The protein here is a bacterial bifunctional deaminase-reductase C-terminal domain-containing protein from Kurthia, and the task is to cover one site on it with a small helical binder. The site is chemically mixed. Tyrosines, tryptophans and leucines offer greasy and aromatic surface, but many carry polar groups too. Beside them runs a loop with glycines and acidic residues, where much of what is on offer is bare backbone, and another loop carries arginines. A binder has to bury the greasy part without leaving the polar part unsatisfied.

Target sequence: MKRVKLYIAMSLDGYISTPDGSIDFLNKVEGEGDNGYLAFYSTIGTVVMGSLTYDWILRHARVFPYAQRRCYVMTSKERMNNANVTFTQQSPAELVTQIQQDSERDIWLAGGAKLVESFLQADLVDEMILTIAPVVLGEGIPLFSERVPMSDWKLIQTQNYNQFVELTYKKEE

Starting binder: MKKFSHESFERFAALTPKEMGLTDEEVEELFKLLKNKDFEKLESLGYSDEQLLYVFAMYIIETDNVDVFFEFMKRR

Here is the predicted structure of the unmutated complex.
């Protein structure tokens, strides 16, 4: 089944970044090997991200990190596609349906928080794989905004990577 | 210290070889060792764990050959 997977790290108190978008708090945390990333990444055929996340990558990355995957950037603006990404104004549901017709592999919902909000509002997330850093940020951009509807999830797996805890949840039916 | 995650890929993708203390030629040579799975030679060259993780990350981004990393980690 071609599942939509939210795979993301957050602070102990539920933030994915500082208010200004920094993820530096993750860099000082001791992990183990690749923290399971490559096993996850191997299941992925398509990456979906918001335009703010894409623009952040453009400002900071010298090489597009997902060049070997099909990538969609969801945006309200018309933007010209390039070798790395397809920009789309489709709804989350329309995009997921389209990807699932053409791909055997899973969909990585890479963020940011606004995109996560819209996918959860549309009930499109099948799995959450959350890596929790042992850091209390006190403020920041929360993974789950106040606009995210209540939903129930079943714990499937826990995994430690030194000081990180990874939790895998599947959507309750 | 071996920290390697999707955030590490994004962090490494932001860095040049020079910023990691490597020349472009060194990265090219290390890529050949990874392609040939010559891990004994790779380890003998004295690069730091972070330099090796950077090279693995850049190699995987370029080639999608994730198995090379798993094979290397099994030896350790």
């Amino acid at each position: 089944m071609k599942r939509v997977k939210l795979y993301i790290a957050m602070s102990l108190d539920g933030y994915i970044s500082t208010p200004d978008g920094s993820i530096d708090f993750l860099n000082k945390v001791e992990g183990e090997g690749d923290n399971g990333y490559l096993a996850f990444y191997s299941t992925i055929g398509t990456v979906v991200m918001g335009s703010l996340t894409y623009d952040w990558i453009l400002r900071h990355a010298r090489v597009f990190p997902y060049a070997q995957r099909r990538c969609y950037v969801m945006t309200s603006k018309e933007r010209m596609n390039n070798a790395n990404v397809t920009f789309t104004q489709q709804s989350p549901a329309e995009l997921v349906t389209q990807i699932q017709q053409d791909s055997e592999r899973d969909i990585w919902l890479a963020g940011g928080a606004k995109l996560v909000e819209s996918f959860l509002q549309a009930d499109l997330v099948d799995e959450m794989i959350l890596t929790i850093a042992p850091v209390v940020l006190g403020e920041g951009i929360p993974l789950f905004s106040e606009r995210v509807p209540m939903s129930d999830w079943k714990l499937i797996q826990t995994q430690n990577y030194n000081q990180f805890v990874e939790l895998t949840y599947k959507k309750e039916e | 210290m071996k920290k390697f995650s999707h955030e590490s890929f994004e962090r490494f993708a932001a860095l040049t070889p020079k910023e990691m203390g490597l020349t472009d030629e060194e990265v090219e040579e290390l890529f050949k060792l990874l392609k040939n799975k010559d891990f004994e030679k790779l380890e003998s060259l004295g690069y730091s764990d972070e330099q090796l993780l950077y090279v693995f990350a850049m190699y995987i981004i370029e080639t999608d050959n994730v198995d090379v990393f798993f094979e290397f980690m099994k030896r350790r």

Every structure and outcome below is computed: a model predicted each complex, and its confidence in the interface stands in for binding, which nobody has measured.

In the starting design, the binder's N-terminal loop (K3, F4) meets the target's 27–35 stretch. Helix 1 crosses Y37, L38 and Y66, while helices 4 and 5 cover L38, A39, P65 and Q68. Each design below changes the parent, meaning the best design so far.

### Design 1: positions 4 and 70

The changes are F to I at position 4 and F to H at position 70. In the parent, F4's backbone bonds to the backbones of the target's G33 and N35, and its ring lies against G33 and D34. F70, in the last helix, covers L38 and A39.

Predicted affinity is essentially unchanged, and the parent stays. I4 only grazes G33, and H70 keeps A39 but not L38. F9 picks up Y41, which may offset some of the loss.

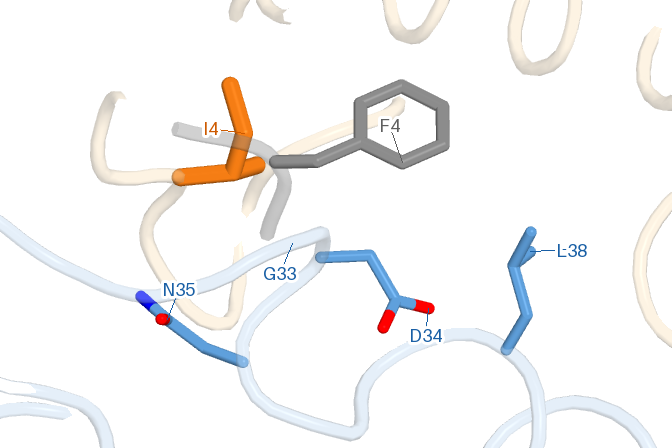
F4I beside the target's G33, D34, N35 and L38, with the old side chain gray, the new one orange and the target blue. Only one of the repeated predictions is pictured each time, with dashes for its possible hydrogen bonds; the text counts only contacts that most of the models share.

### Design 2: positions 4 and 14

F becomes L at position 4, and A becomes G at position 14. A14, near the end of helix 1, makes only light contact with H60, A61 and R62.

By the model, this design is far more likely to bind, and it becomes the parent. L4 keeps its backbone bond to G33 and its contact with D34, while G14 touches what A14 did. Nearby, K3 now bonds to the backbone of L26 and reaches F164, and H6 bonds to Y66. The N-terminal end seems better engaged, but the two changes can't be given separate credit.

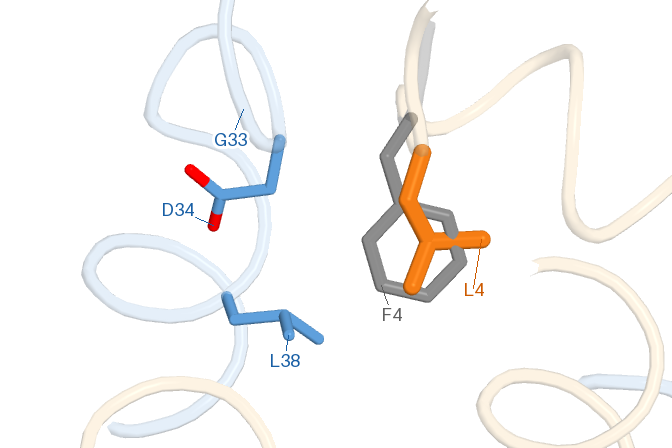
F4L beside the target's G33, D34 and L38.

### Design 3: positions 16 and 17

T to I at position 16 and P to K at position 17 alter the loop after helix 1, where both old residues brush R62.

Binding is predicted to be much weaker, so the parent stays. The model can't place this binder with confidence, leaving no new contacts to read. Lysine brings a positive charge near an arginine, which may contribute.

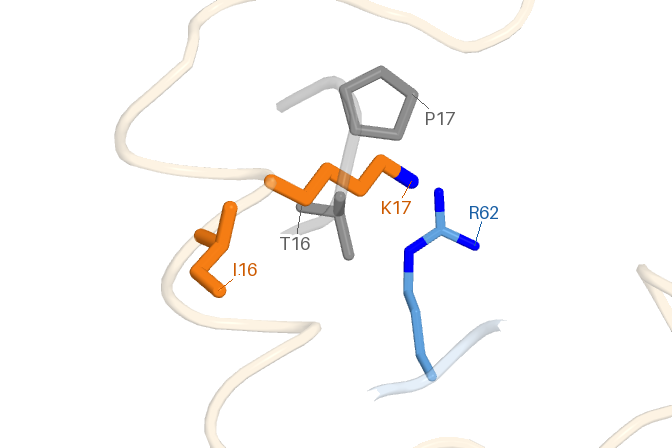
T16I and P17K near the target's R62, with the variant laid onto the parent's pose.

### Design 4: positions 6 and 13

Both changes fall in helix 1: H to M at position 6 and A to Y at position 13. H6 sits among Y37, Y66 and W108 and hydrogen-bonds to Y66. A13's backbone bonds to those of R62 and V63.

This design scores far below the parent, which is kept, and its placement is too uncertain to interpret. Methionine can't replace histidine's hydrogen bond, and tyrosine is much bulkier than alanine; either could hurt.

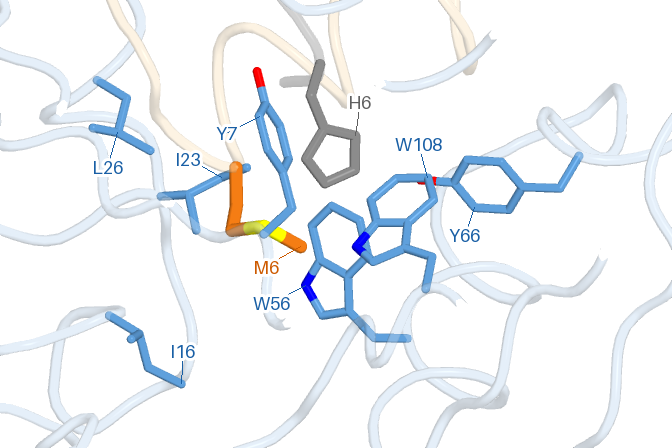
H6M among the target's Y7, I16, I23, L26, W56, Y66 and W108, with the variant laid onto the parent's pose.

### Design 5: positions 1 and 4

M1, which has no steady contact with the target, becomes I. L4, bonded to G33 and resting on D34, becomes M.

The model predicts worse binding, and the parent stands. M4's backbone now bonds to G31 instead of G33, and D34 is lost. K3 leaves F164, S5 leaves N35, and H6 loses its bond to Y66, although E10 gains I57 and Y66. Since position 1 touches nothing before or after, L4M is the likelier cause.

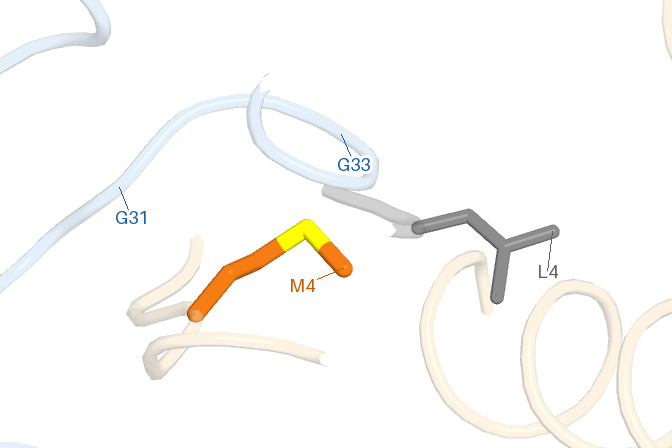
L4M beside the target's G31 and G33, with the old binder laid onto the new pose.

### Design 6: positions 4 and 15

L to Y at position 4 is joined by L to R at position 15, where the old residue's backbone hydrogen-bonds to R62.

The design is less likely to bind, by the model, and the parent remains. The binder shifts. Y4 bonds to G31's backbone and touches E32 and G33, but K3 gives up its bonds to the backbones of L26, N27 and V29. R15 merely skims R62, perhaps because like charges repel.

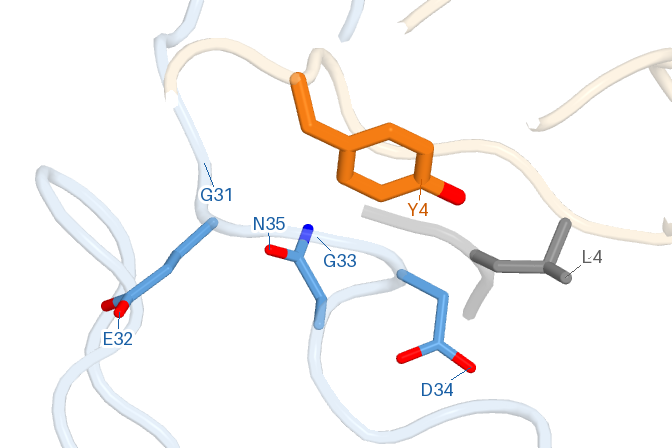
L4Y beside the target's G31, E32, G33, D34 and N35, with the old binder laid onto the new pose.

### Design 7: positions 3 and 58

K3 becomes F, and M58 in helix 4 becomes I. K3 bonds to the backbones of L26, N27 and V29 and lies along G31 and F164; M58 touches V63.

The score hardly moves, so the parent is kept. F3 gives up the hydrogen bonds but spreads over E30, G31, E32, N35 and F164, while I58 has no steady contact. Aromatic contact may be making up for lost polar contact.

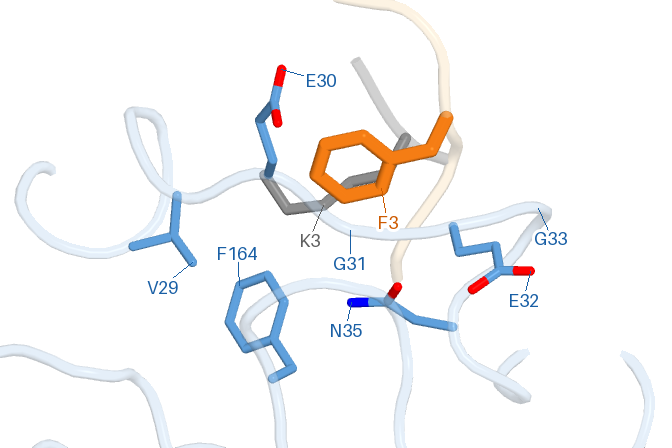
K3F beside the target's V29, E30, G31, E32, G33, N35 and F164.

### Design 8: positions 7 and 10

Two glutamates in helix 1 change: E to A at position 7 and E to Y at position 10. E7 lies against I23 and L26, and E10 hydrogen-bonds to Y66.

Predicted affinity decreases, and the parent stays. Y10 keeps the bond to Y66 and adds W56, I57 and P65, while A7 just grazes L26 and N27. Elsewhere, K3 loses F164 and F69 loses G33 and D34. Those losses may outweigh the new aromatic contact, though the contacts don't settle it.

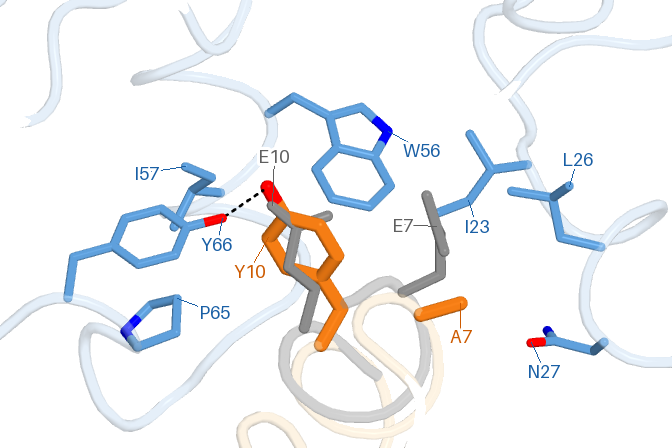
E7A and E10Y among the target's I23, L26, N27, W56, I57, P65 and Y66.

### Design 9: positions 69 and 70

Helix 5 trades two aromatics for polar residues: F to Q at position 69 and F to K at position 70. F69 covers G33, D34 and L38, and F70 covers L38 and A39.

Binding is predicted to weaken greatly; the parent is unchanged. Q69 still meets L38 and bonds to its backbone, but K70 has no steady contact, and K3 and H6 lose hydrogen bonds. Polar side chains probably cover this greasy patch less well.

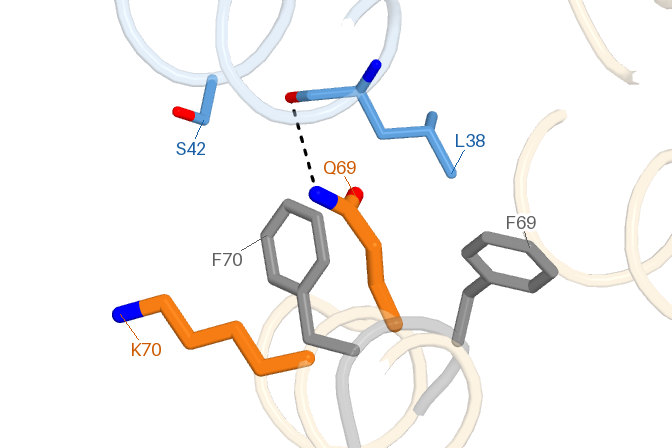
F69Q and F70K beside the target's L38 and S42, with the old binder laid onto the new pose.

### Design 10: positions 5 and 7

S5, which rests on N35, becomes D, and E7, against I23 and L26, becomes P.

The design scores far below the parent, which carries on, and the model finds no placement it trusts. Proline tends to disrupt helices, and position 7 lies in one, so E7P is a plausible cause, though not an isolated one.

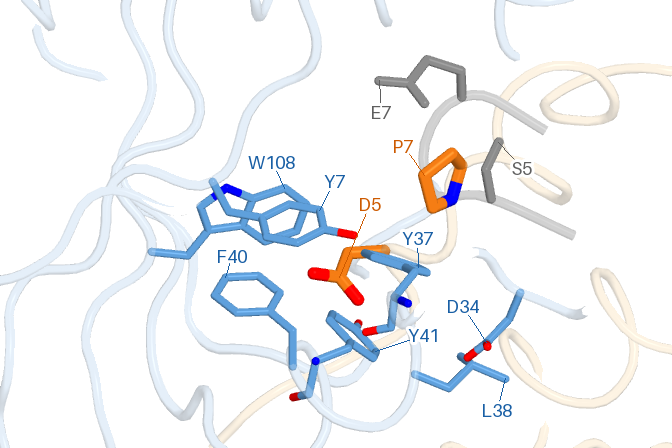
S5D and E7P near the target's Y7, D34, Y37, L38, F40, Y41 and W108, with the variant laid onto the parent's pose.

### Design 11: positions 5 and 58

Here S5 becomes R, alongside M to I at position 58, the residue that touches V63.

It is predicted to bind worse, so the parent holds. The binder shifts: R5 bonds to N27's backbone, while K3 loses its bonds to L26, N27 and V29. I58 again lacks steady contact, but design 7 carried the same change at little cost. That points to R5, perhaps because it displaces K3.

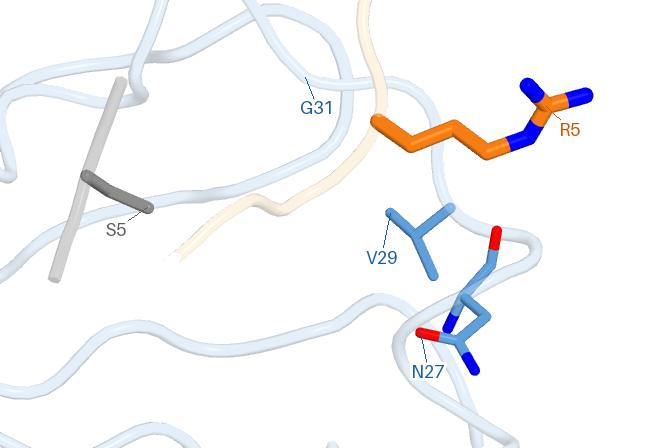
S5R beside the target's N27, V29 and G31, with the old binder laid onto the new pose.

### Design 12: positions 6 and 66

H6, amid Y37, Y66 and W108, becomes S. V66, which covers L38 from helix 5, becomes E.

By the model, this design is far less likely to bind, and the parent stays. No trustworthy pose emerges. Serine is small for an aromatic pocket and glutamate brings charge to a greasy contact, so both are suspects.

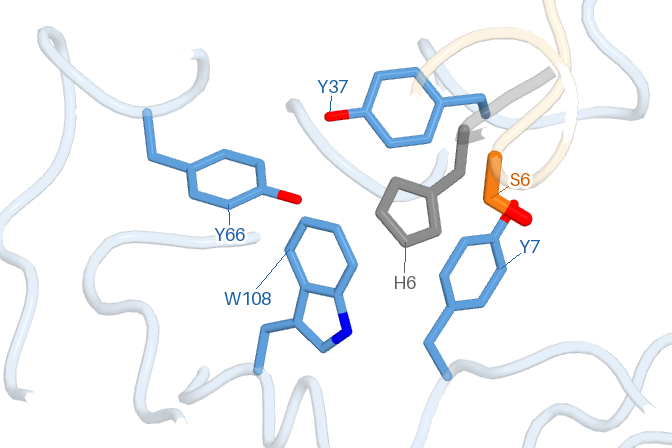
H6S among the target's Y7, Y37, Y66 and W108.

### Design 13: positions 13 and 62

A to L at position 13 adds bulk where the backbone bonds to R62 and V63. E to D at position 62 shortens a side chain whose backbone bonds to Q68.

Predicted affinity drops sharply, and the parent is retained. The pose is again unreliable. As E62D preserves the charge, the added bulk at 13 seems the likelier problem.

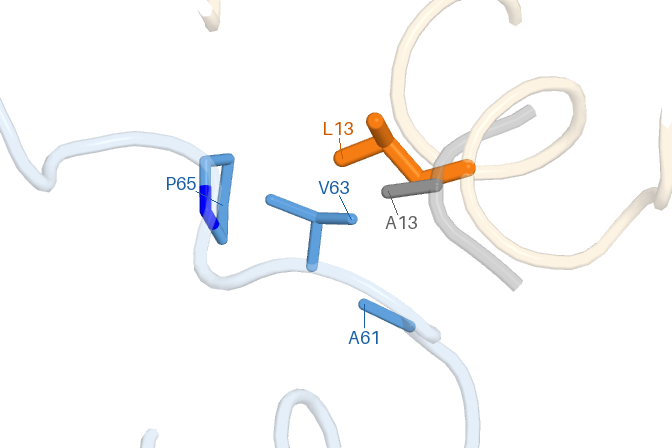
A13L beside the target's A61, V63 and P65.

### Design 14: positions 4 and 11

L4 becomes K, and R11, which brushes N27, becomes H.

The design scores below the parent, which stays. H11 still brushes N27, but K4 has no steady contact, the binder shifts, and K3 loses its three backbone bonds. E7 reaches D34, S8 reaches Y37 and F9 reaches Y41, without making up the difference. A charged side chain seems a poor stand-in for leucine here.

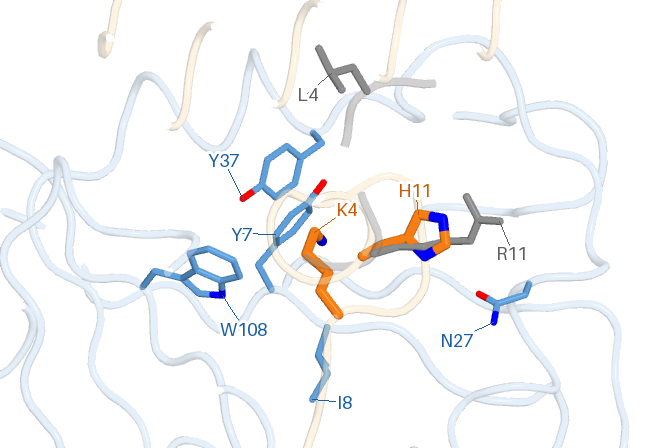
L4K and R11H near the target's Y7, I8, N27, Y37 and W108, with the old binder laid onto the new pose.

### Design 15: positions 10 and 70

E to D at position 10 shortens the residue bonded to Y66, and F to K at position 70 replaces the ring over L38 and A39.

The model expects weaker binding, so the parent remains. D10 keeps its bond to Y66, whereas K70 has no steady contact. The lost aromatic cover is the more likely reason.

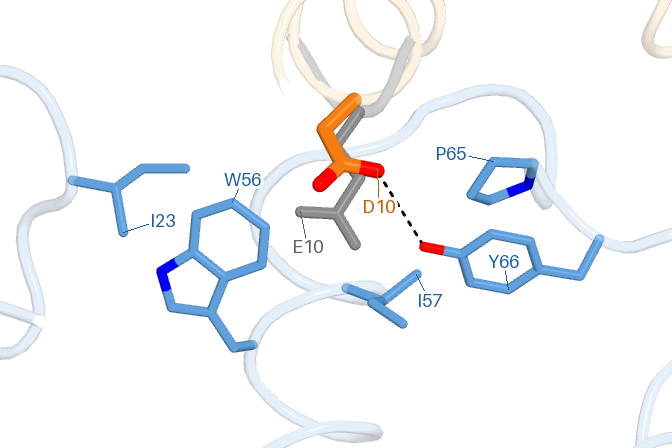
E10D among the target's I23, W56, I57, P65 and Y66.

### Design 16: positions 5 and 7

S5, on N35, becomes D, and E7, on I23 and L26, becomes A.

This design is predicted to bind better and becomes the parent. D5 still rests on N35; A7 keeps L26 but not I23, and L4 lets go of D34. The contacts show no gain that explains the result. Removing a charge from a greasy spot may help.

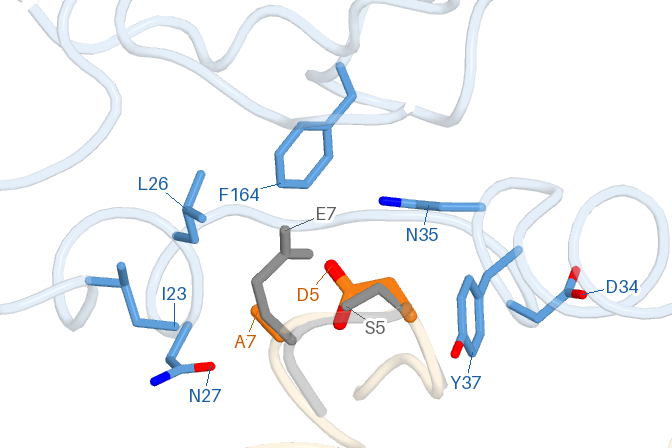
S5D and E7A among the target's I23, L26, N27, D34, N35, Y37 and F164.

### Design 17: positions 3 and 54

K3, now bonded to the backbones of L26 and V29 and touching G31 and F164, becomes Q. Y54 in helix 4, which skims R62, becomes F.

The prediction is a near tie, and the parent stays. Q3 bonds to the backbones of V29 and G31 and touches E32, while F54 has no steady contact. An uncharged polar side chain can evidently still use this loop's backbone in the model.

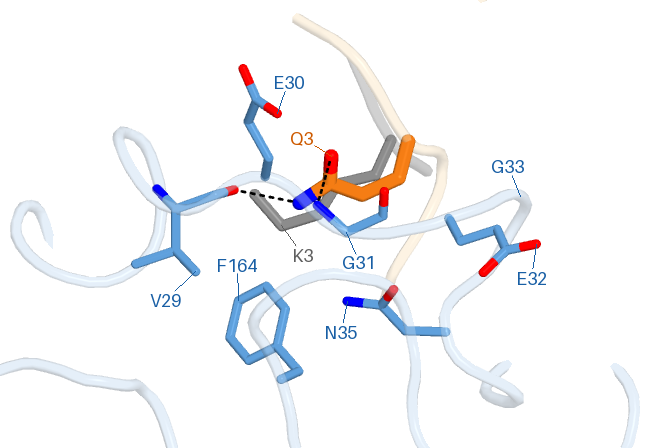
K3Q beside the target's V29, E30, G31, E32, G33, N35 and F164.

### Design 18: positions 10 and 31

E10, bonded to Y66, becomes R, and F31 in helix 2, which has no steady contact with the target, becomes K.

Binding is predicted to strengthen, and this design replaces the parent. R10 keeps the bond to Y66 and adds W56, which arginine's long side chain may favor. H6 rests on Y66, Y54 bonds to R62, and F70 covers A39. K31 still touches nothing, so R10 is the likelier contributor, though not a proven one.

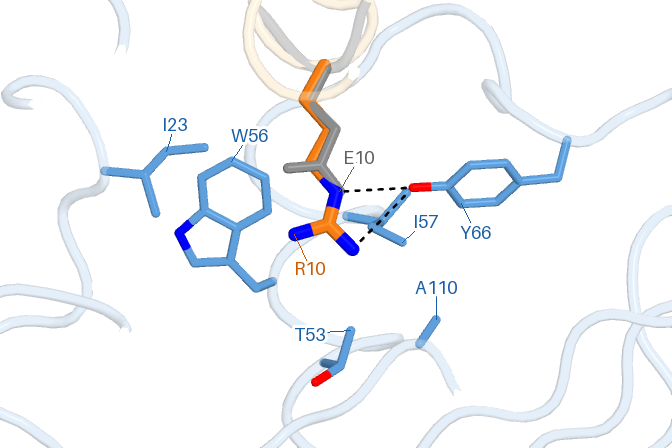
E10R among the target's I23, T53, W56, I57, Y66 and A110.

### The overall best

Design 18 is the best of the series, predicted to bind far better than the start. It carries F4L, S5D, E7A, E10R, A14G and F31K.

Final sequence: MKKLDHASFRRFAGLTPKEMGLTDEEVEELKKLLKNKDFEKLESLGYSDEQLLYVFAMYIIETDNVDVFFEFMKRR

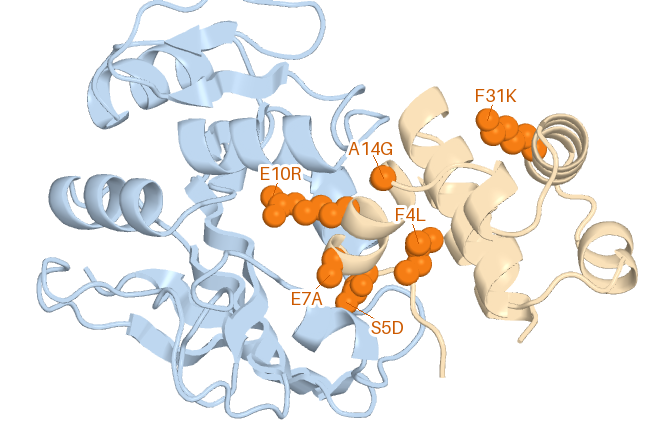
The whole final complex, with the target pale blue, the binder pale orange and the side chains that differ from the start shown as orange spheres.

### What this target wants from a binder

The predictions favor leucine at position 4, beside G33: methionine, tyrosine and lysine there all came with lower scores. Position 3 is forgiving, since lysine, phenylalanine and glutamine score alike, by hydrogen bonds or by aromatic contact. At position 5, aspartate appears in the best design, while arginine goes with a shifted, weaker one.

In helix 1, histidine at 6 suits the polar aromatics Y37, Y66 and W108; methionine and serine both came with collapses in score. Position 7 accepts alanine in the best design, though not in every pairing, and proline is a risk. Position 10 wants a partner for Y66, and arginine, which also reaches W56, fares best. Position 13 is best kept small.

Helix 5 should keep its greasy cover over L38 and A39: lysine at 70 accompanied a loss both times, although histidine was neutral in the starting design. Avoid charge at 66 and be wary of changing the loop at 16 and 17. Most changes came in pairs, so these are leanings to test one at a time.